# Reading a nanobody interface on an integron cassette protein

A tryptophan sits in a helix of this target, a bacterial putative integron gene cassette protein, with acidic residues and alanines on nearby turns. That surface is where the starting nanobody is modelled to bind.

Target sequence: MMTTARDVAEWMAAQFATTTYIYQETIVYKIKNEFGADFVYSNASGNLAIGKDVLKEFRKLTEGVVIWERSEKAWRKLRPNETYKGRQAD

Starting nanobody: EVQLVESGGGLVQPGGSLTLSCAASGFTISDYFMAWYRQAPGKKRELVAFITLSFGANYMDSVKGRFTISRDNAKNSVYLQMNSLRAEDTAVYYCAAFDVRYVAASWGQGTLVTVSS

This is the structural model for those sequences.
């Protein structure tokens, strides 16, 4: 069985079963270690980043439910009293 | 009503094998990311293995080559075959179904696996 970007994205979303935040700097190393170098890359700043295909699938899966919180540099689920206004919040 | 019921836990000697089963009712697992977690006394619940909607399987490093996750969508069930068991595998094992569309998890009540040392 070959792991796809969709499989990795499903795994990312499933982390919310046991955590409130998915921190970009933490999860990217887990992706590399669990799934390999094909799902990560070095960005222009030299930092390890999540593969663009993985993020594309993650965004599709979590549309309307998960947002990027810029101050935390992490994803989280919308709170019960929040309205989805796009993928990013302060 | 939505339920996940684990079974197959028990007492086994080091090097032994167990098969855990997770039977789902009240929903169809075919649309779900399915996983096994475990929690040892005094430790956080940790992901052991998962199987995606497309049958992609993955394992934590310490169980690779020893454990196998599988799903049978027709029987609405998920399995964890555990071979070459070690004392450190002692834990309560939980089945989880994760609805990726709503980013929501359902949990079973767990089945105890004890590997005697």
């Amino acid at each position: 069985m070959m792991t796809t970007a969709r499989d990795v994205a499903e795994w990312m979303a499933a982390q919310f079963a046991t955590t409130t935040y998915i921190y970009q700097e933490t999860i990217v190393y887990k992706i590399k270690n669990e799934f390999g170098a094909d799902f990560v890359y070095s960005n222009a700043s030299g930092n390890l980043a999540i593969g663009k295909d993985v993020l594309k699938e993650f965004r599709k899966l979590t549309e309307g439910v998960v947002i990027w919180e810029r101050s935390e540099k992490a994803w989280r689920k919308l709170r019960p009293n929040e309205t989805y206004k796009g993928r990013q919040a302060d | 009503e939505v339920q996940l019921v684990e079974s197959g836990g028990g007492l086994v000697q080091p090097g032994g094998s167990l098969t855990l089963s997770c039977a789902a009712s009240g929903f169809t697992i075919s649309d779900y990311f399915m996983a096994w977690y475990r929690q040892a006394p005094g430790k956080k619940r940790e992901l052991v293995a998962f199987i995606t909607l497309s049958f992609g399987a993955n394992y934590m490093d310490s169980v690779k080559g020893r454990f196998t996750i599988s799903r049978d969508n027709a029987k609405n069930s998920v399995y964890l075959q555990m071979n070459s068991l070690r004392a450190e595998d002692t834990a309560v094992y939980y089945c989880a179904a994760f609805d990726v569309r709503y980013v929501a998890a359902s949990w079973g009540q767990g089945t105890l696996v004890t590997v005697s040392s």

Both the structures and their effects on binding come from computation, not measurement. Numbering is sequential along each chain and follows no antibody scheme. Each mutant is compared with the working design, meaning the best sequence up to that point.

## 1. F33H

F33H, in CDR1, is predicted to weaken binding. The phenylalanine rests against target E10, W11 and A14, whereas the histidine mutant cannot be placed reliably. Histidine keeps a flat ring but is smaller and more polar, which probably suits the tryptophan and alanine less well. F33 stays.

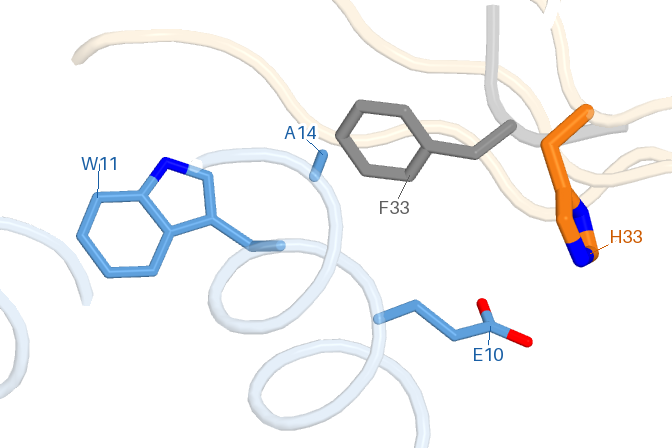
F33H beside target E10, W11 and A14, with the old side chain gray, the new one orange and the target residues blue. Here and below, any dashes link polar atoms that lie close in one sampled model; the text follows the consensus of the predictions, so the two can differ.

## 2. G56N

G56N, in CDR2, outperforms the start in silico and becomes the working design. Glycine only grazes target M1 and D7. Asparagine lies against both and hydrogen-bonds to D7 and the backbone of target M2, so its amide plausibly makes use of polar groups that glycine cannot reach.

Nearby, binder S54 gains a hydrogen bond to target D7 and binder N58 to the target's E34 backbone, while binder T52 loses its packing against target E10.

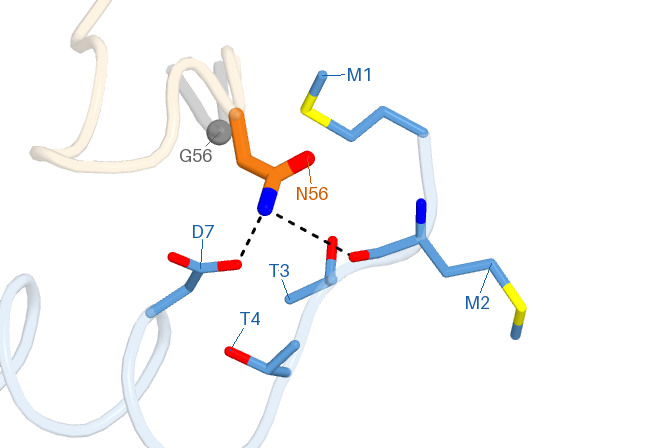
G56N with target M1, M2, T3, T4 and D7.

## 3. L53T

With L53T, also in CDR2, predicted affinity increases, and the substitution is kept. Leucine already touches target E10 and hydrogen-bonds to it through the binder backbone. Threonine preserves this and adds a bond from its hydroxyl, a natural partner for a carboxylate and a likely source of the gain. Binder S54 and N56 lose their hydrogen bonds to target D7, and N56 picks one up with target T3.

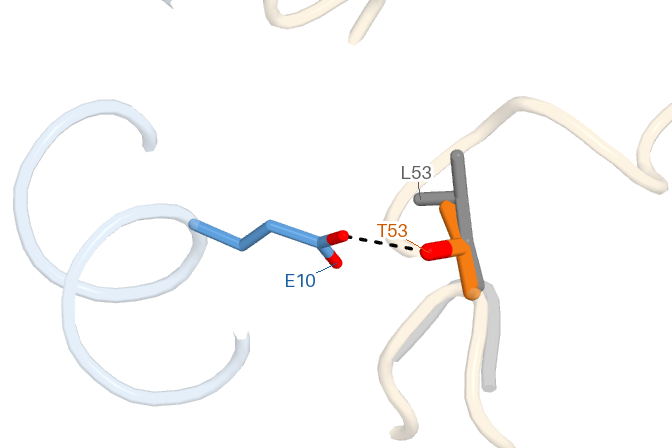
L53T next to target E10.

## 4. F33K

F33K ranks far worse than the working design and is dropped. No dependable bound arrangement emerges, so the lysine's contacts are unknown. A positive charge might seem attractive near target E10, but the original ring also covers target W11 and A14, and a flexible, charged chain is probably a poor cover for that nonpolar surface.

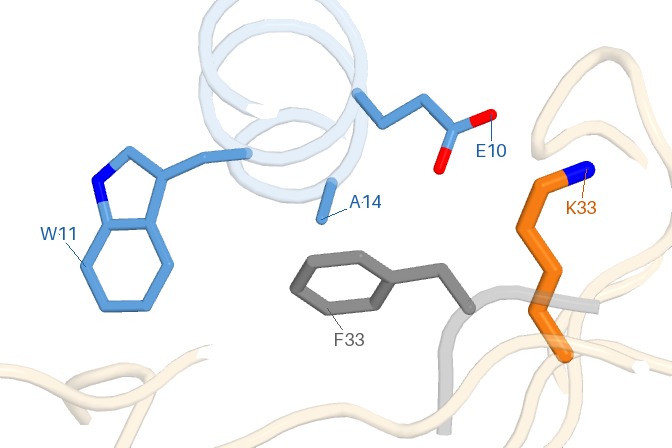
F33K with target E10, W11 and A14.

## 5. F33L

The F33L mutant is predicted to bind more weakly, so phenylalanine remains. Leucine still reaches target E10 but gives up W11 and A14, while binder N56 switches a hydrogen bond from target T3 to D7. Being hydrophobic is apparently not enough here: the breadth of the ring seems to matter too.

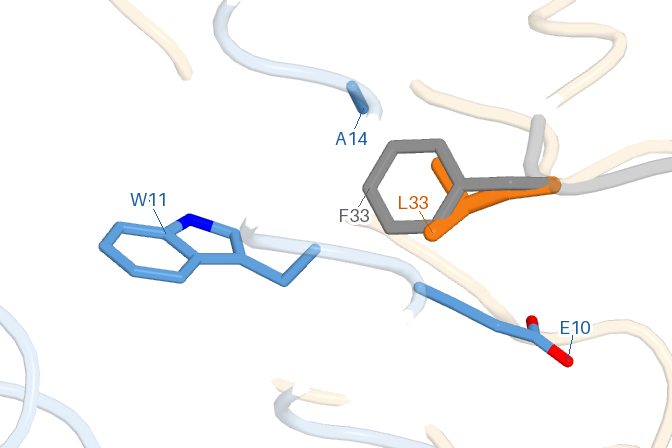
F33L alongside target E10, W11 and A14.

## 6. V103M

V103M, in CDR3, leaves predicted affinity about the same and is not adopted. Valine nestles among target F16, T62, V65, V66 and K77, with its backbone hydrogen-bonded to K77. Methionine retains all of this and extends to target A13. The extra reach may be offset by the cost of ordering a more flexible side chain.

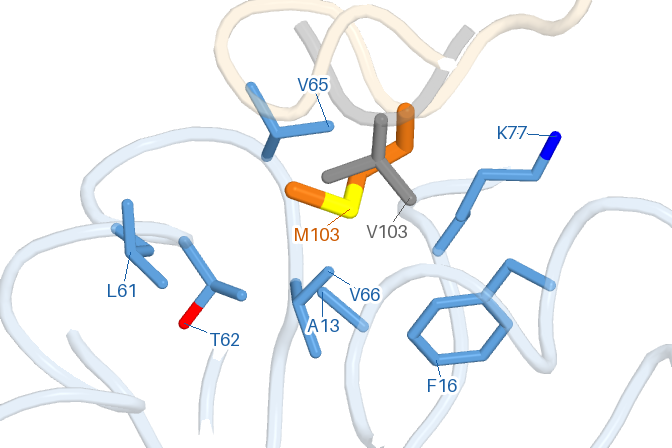
V103M among target A13, F16, L61, T62, V65, V66 and K77.

## 7. F50V

F50V, in CDR2, underperforms by a wide margin in silico, and F50 is retained. The phenylalanine lies against the target's aromatic W11 and F35, while the valine mutant yields no trustworthy pose. A short, branched side chain probably cannot span those rings and would leave a gap in the hydrophobic packing.

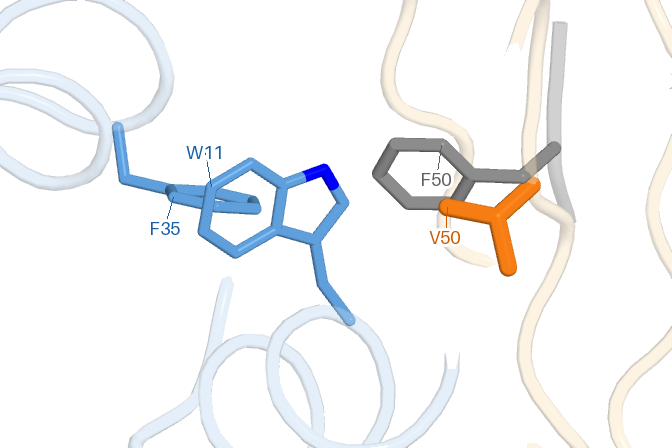
F50V with target W11 and F35.

## 8. T53R

T53R sharply decreases predicted affinity and is discarded. Arginine forms a salt bridge with target E10, but threonine's packing and its side-chain and backbone hydrogen bonds there are gone, and the new charge lies close to target R6. Repulsion and the lost close fit plausibly outweigh the salt bridge, a reason to check an acid's neighbours before offering it a cation.

Elsewhere, binder N56 trades its hydrogen bond to target T3 for one to D7, and binder N58 meets target F35.

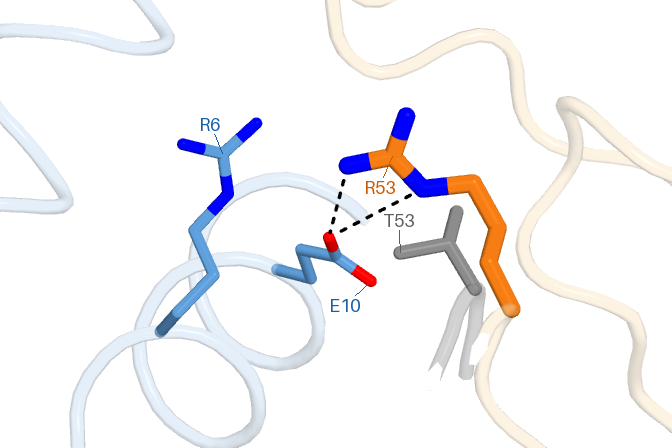
T53R near target R6 and E10.

## 9. F55G

F55G, in CDR2, is predicted to strengthen binding and joins the working design. Neither residue does more than brush target M1, so the differences lie elsewhere. Binder S54 regains its hydrogen bond to target D7, binder N56 bonds to the target's M2 backbone (a contact that comes and goes between models), and framework Y37 settles against target T18. Glycine may let the loop sit more comfortably, though that is an indirect explanation.

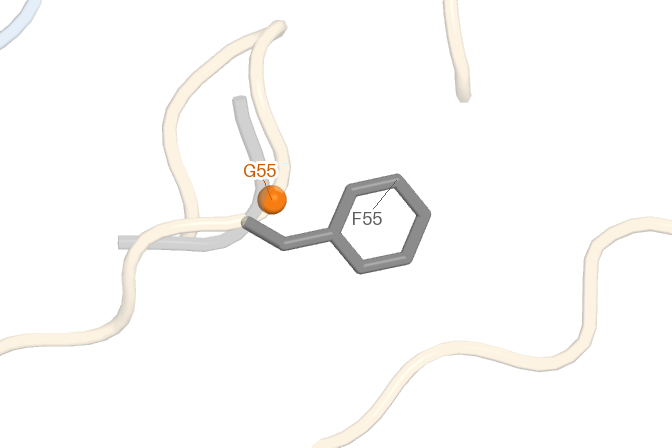
F55G, with no target residue close enough to be drawn.

## 10. Y102I

Y102I, in CDR3, ranks about level with the working design, which stays as it is. Tyrosine and isoleucine both make only glancing contact with target V65. With so little interface involved, exchanging a ring for a branched hydrophobe seems to matter little.

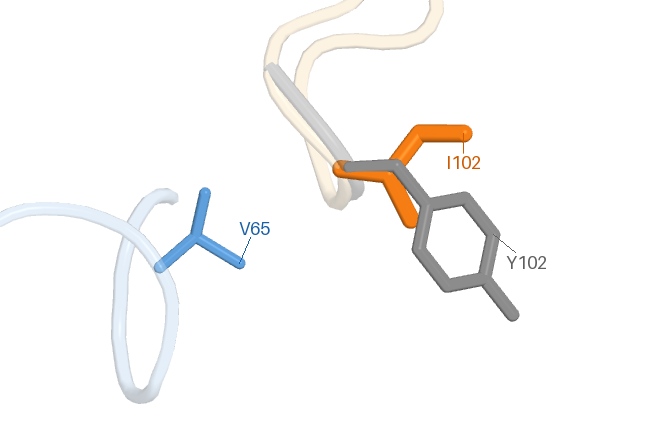
Y102I beside target V65.

## 11. T52N

T52N, in CDR2, is predicted to bind much more weakly, so threonine stays. T52 both hydrogen-bonds to target D7 and fits against it. Asparagine keeps a hydrogen bond to D7 but leans on target E10 instead.

Farther away, binder D61 comes near the similarly charged target E34, and binder V103 loses touch with target T62. These scattered changes suggest that replacing the compact threonine shifts how the whole nanobody sits.

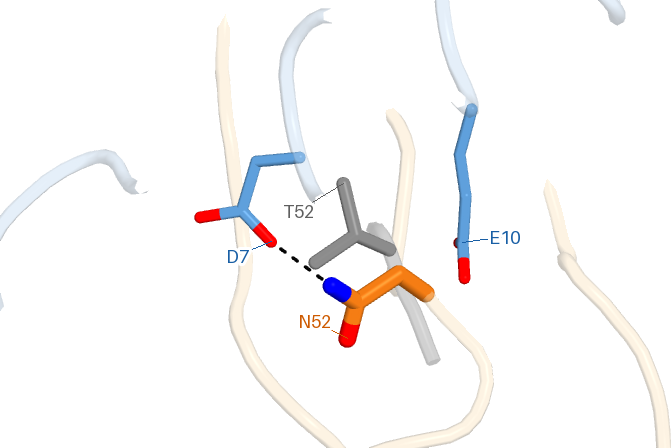
T52N with target D7 and E10.

## 12. T52H

T52H underperforms in silico and is set aside. Histidine touches target D7 and F35 and hydrogen-bonds to target E10, while its bond to D7 now goes to the backbone.

The binder's aromatics rearrange as well: F33 leaves target W11 and A14 for L61, and F50 leaves target F35 while gaining E10 and A14. The larger ring appears to make its own contacts at the expense of its neighbours' packing.

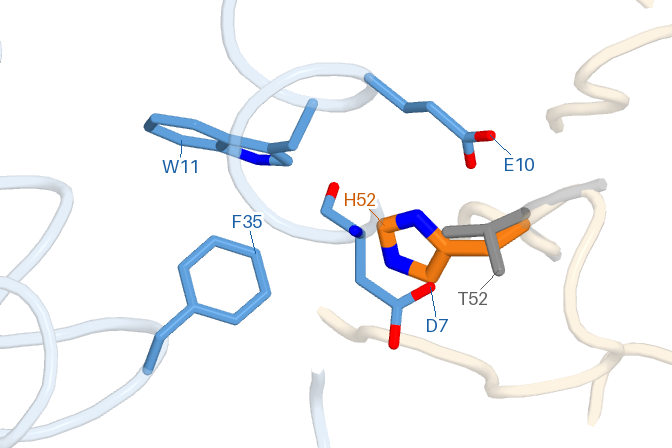
T52H among target D7, E10, W11 and F35.

## 13. F33M

With F33M, predicted affinity decreases, and the working design is unchanged. Methionine keeps contact with target E10 and A14 but misses W11, and binder Y37 parts from target T18. Leucine also loses W11, which supports the idea that ring-against-ring packing is part of what phenylalanine provides.

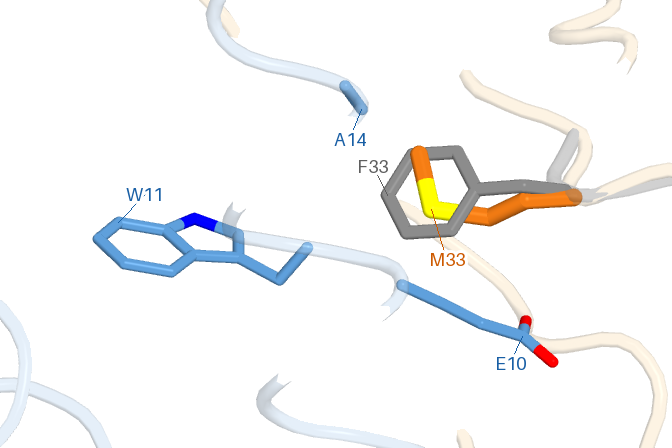
F33M with target E10, W11 and A14.

## 14. Y102R

The Y102R mutant is predicted to bind more tightly and becomes the working design. Arginine, like tyrosine, only skims target V65, and the contacts do not explain the gain. Since isoleucine makes little difference here, simply removing the ring is unlikely to be the reason. Longer-range electrostatics or a better match to a solvent-facing position could contribute.

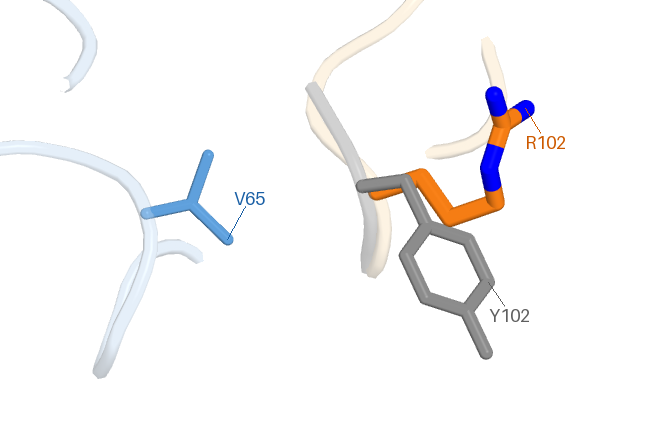
Y102R beside target V65.

## 15. F98I

F98I, in CDR3, has little effect on predicted binding and is not carried forward. Phenylalanine covers target A13, A14 and A17, while isoleucine holds on to A14 and A17 only. Binder R101 also approaches the positively charged target R6. This alanine-rich stretch seems to accept an aliphatic partner about as readily as an aromatic one.

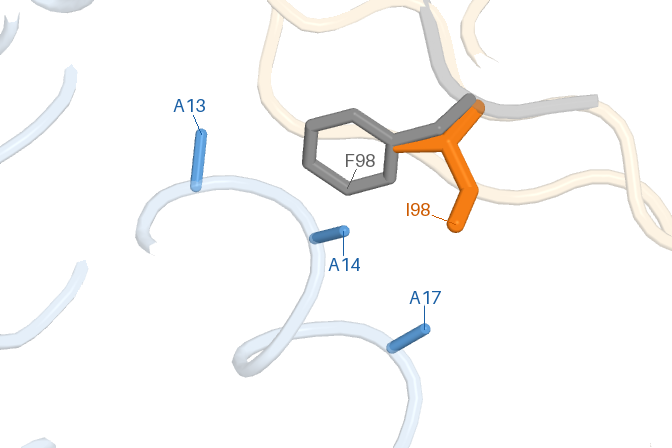
F98I against target A13, A14 and A17.

## 16. A105I

A105I, in CDR3, ranks far worse, so alanine is kept. Either residue touches target A17, but with isoleucine present, binder F98 loses its own contact there. Binder N58 gains a hydrogen bond to the target's E34 backbone. Crowding is the likely problem, since facing alanines allow a close approach that a bulky, branched side chain would obstruct.

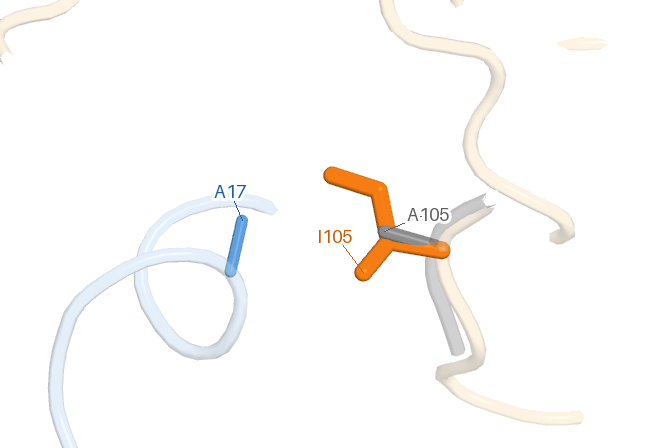
A105I next to target A17.

## 17. N56D

N56D performs about the same in silico, and asparagine stays. In the working design, N56 lies against target M1 and D7 and hydrogen-bonds to D7 and the M2 backbone. Aspartate instead bonds to target T3 and touches T3 and D7, bringing its negative charge near that of D7. The new bond may compensate for the lost ones and the repulsion, suggesting that the target's N-terminus can accommodate a short polar residue in different ways.

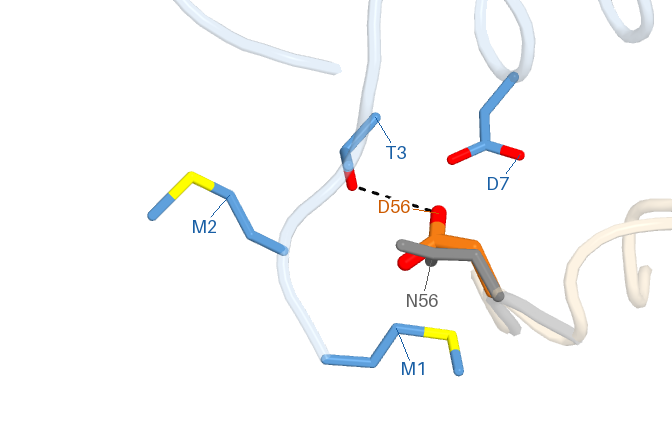
N56D with target M1, M2, T3 and D7.

## 18. F33D

F33D is predicted to weaken binding severely and is rejected. The mutant's placement is too uncertain to read contacts from. Aspartate removes the ring that covers target E10, W11 and A14 and would put a negative charge beside E10, so lost packing and repulsion probably act together.

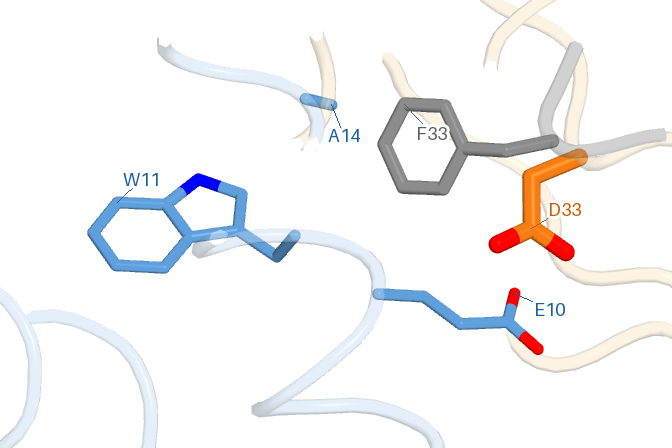
F33D laid onto the earlier design's pose, with target E10, W11 and A14.

## The final design and what the target favors

The best design carries G56N, L53T, F55G and Y102R. It ranks far better than the start, and its interface is predicted with confidence.

Final sequence: EVQLVESGGGLVQPGGSLTLSCAASGFTISDYFMAWYRQAPGKKRELVAFITTSGNANYMDSVKGRFTISRDNAKNSVYLQMNSLRAEDTAVYYCAAFDVRRVAASWGQGTLVTVSS

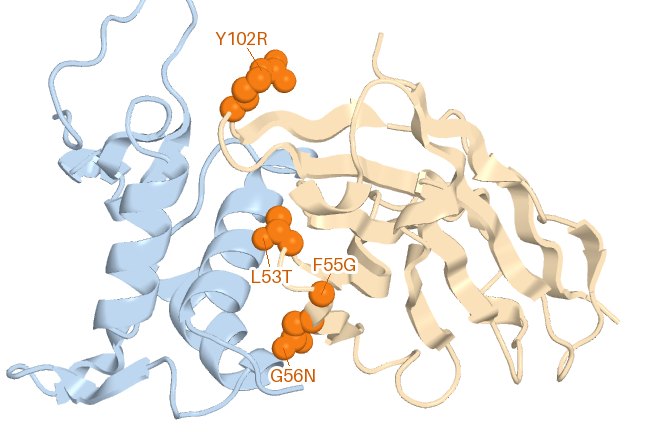
The whole final complex, with the target pale blue, the binder pale orange and the side chains that differ from the start as orange spheres.

The predictions favor phenylalanines at binder positions 33 and 50, against target W11 and its neighbours. Every replacement tried at 33 ranks worse, the charged ones far worse, as does valine at 50.

Facing the target's acidic D7 and E10 and its N-terminus, they favor compact hydrogen-bonding residues in CDR2: threonines at 52 and 53 and asparagine or aspartate at 56, with S54 also bonding to D7. Glycine at binder 55 and arginine at 102 are preferred despite making almost no direct contact.

CDR3 supplies further nonpolar packing through F98, V100, V103 and A105, while framework Y37 and W107 meet target T18. Isoleucine is tolerated at 98 and methionine at 103, but small alanine is strongly preferred to isoleucine at 105. The predictions argue against giving up the rings at 33 and 50, enlarging 52 or 105, or placing an arginine at 53, where reaching target E10 also means approaching R6.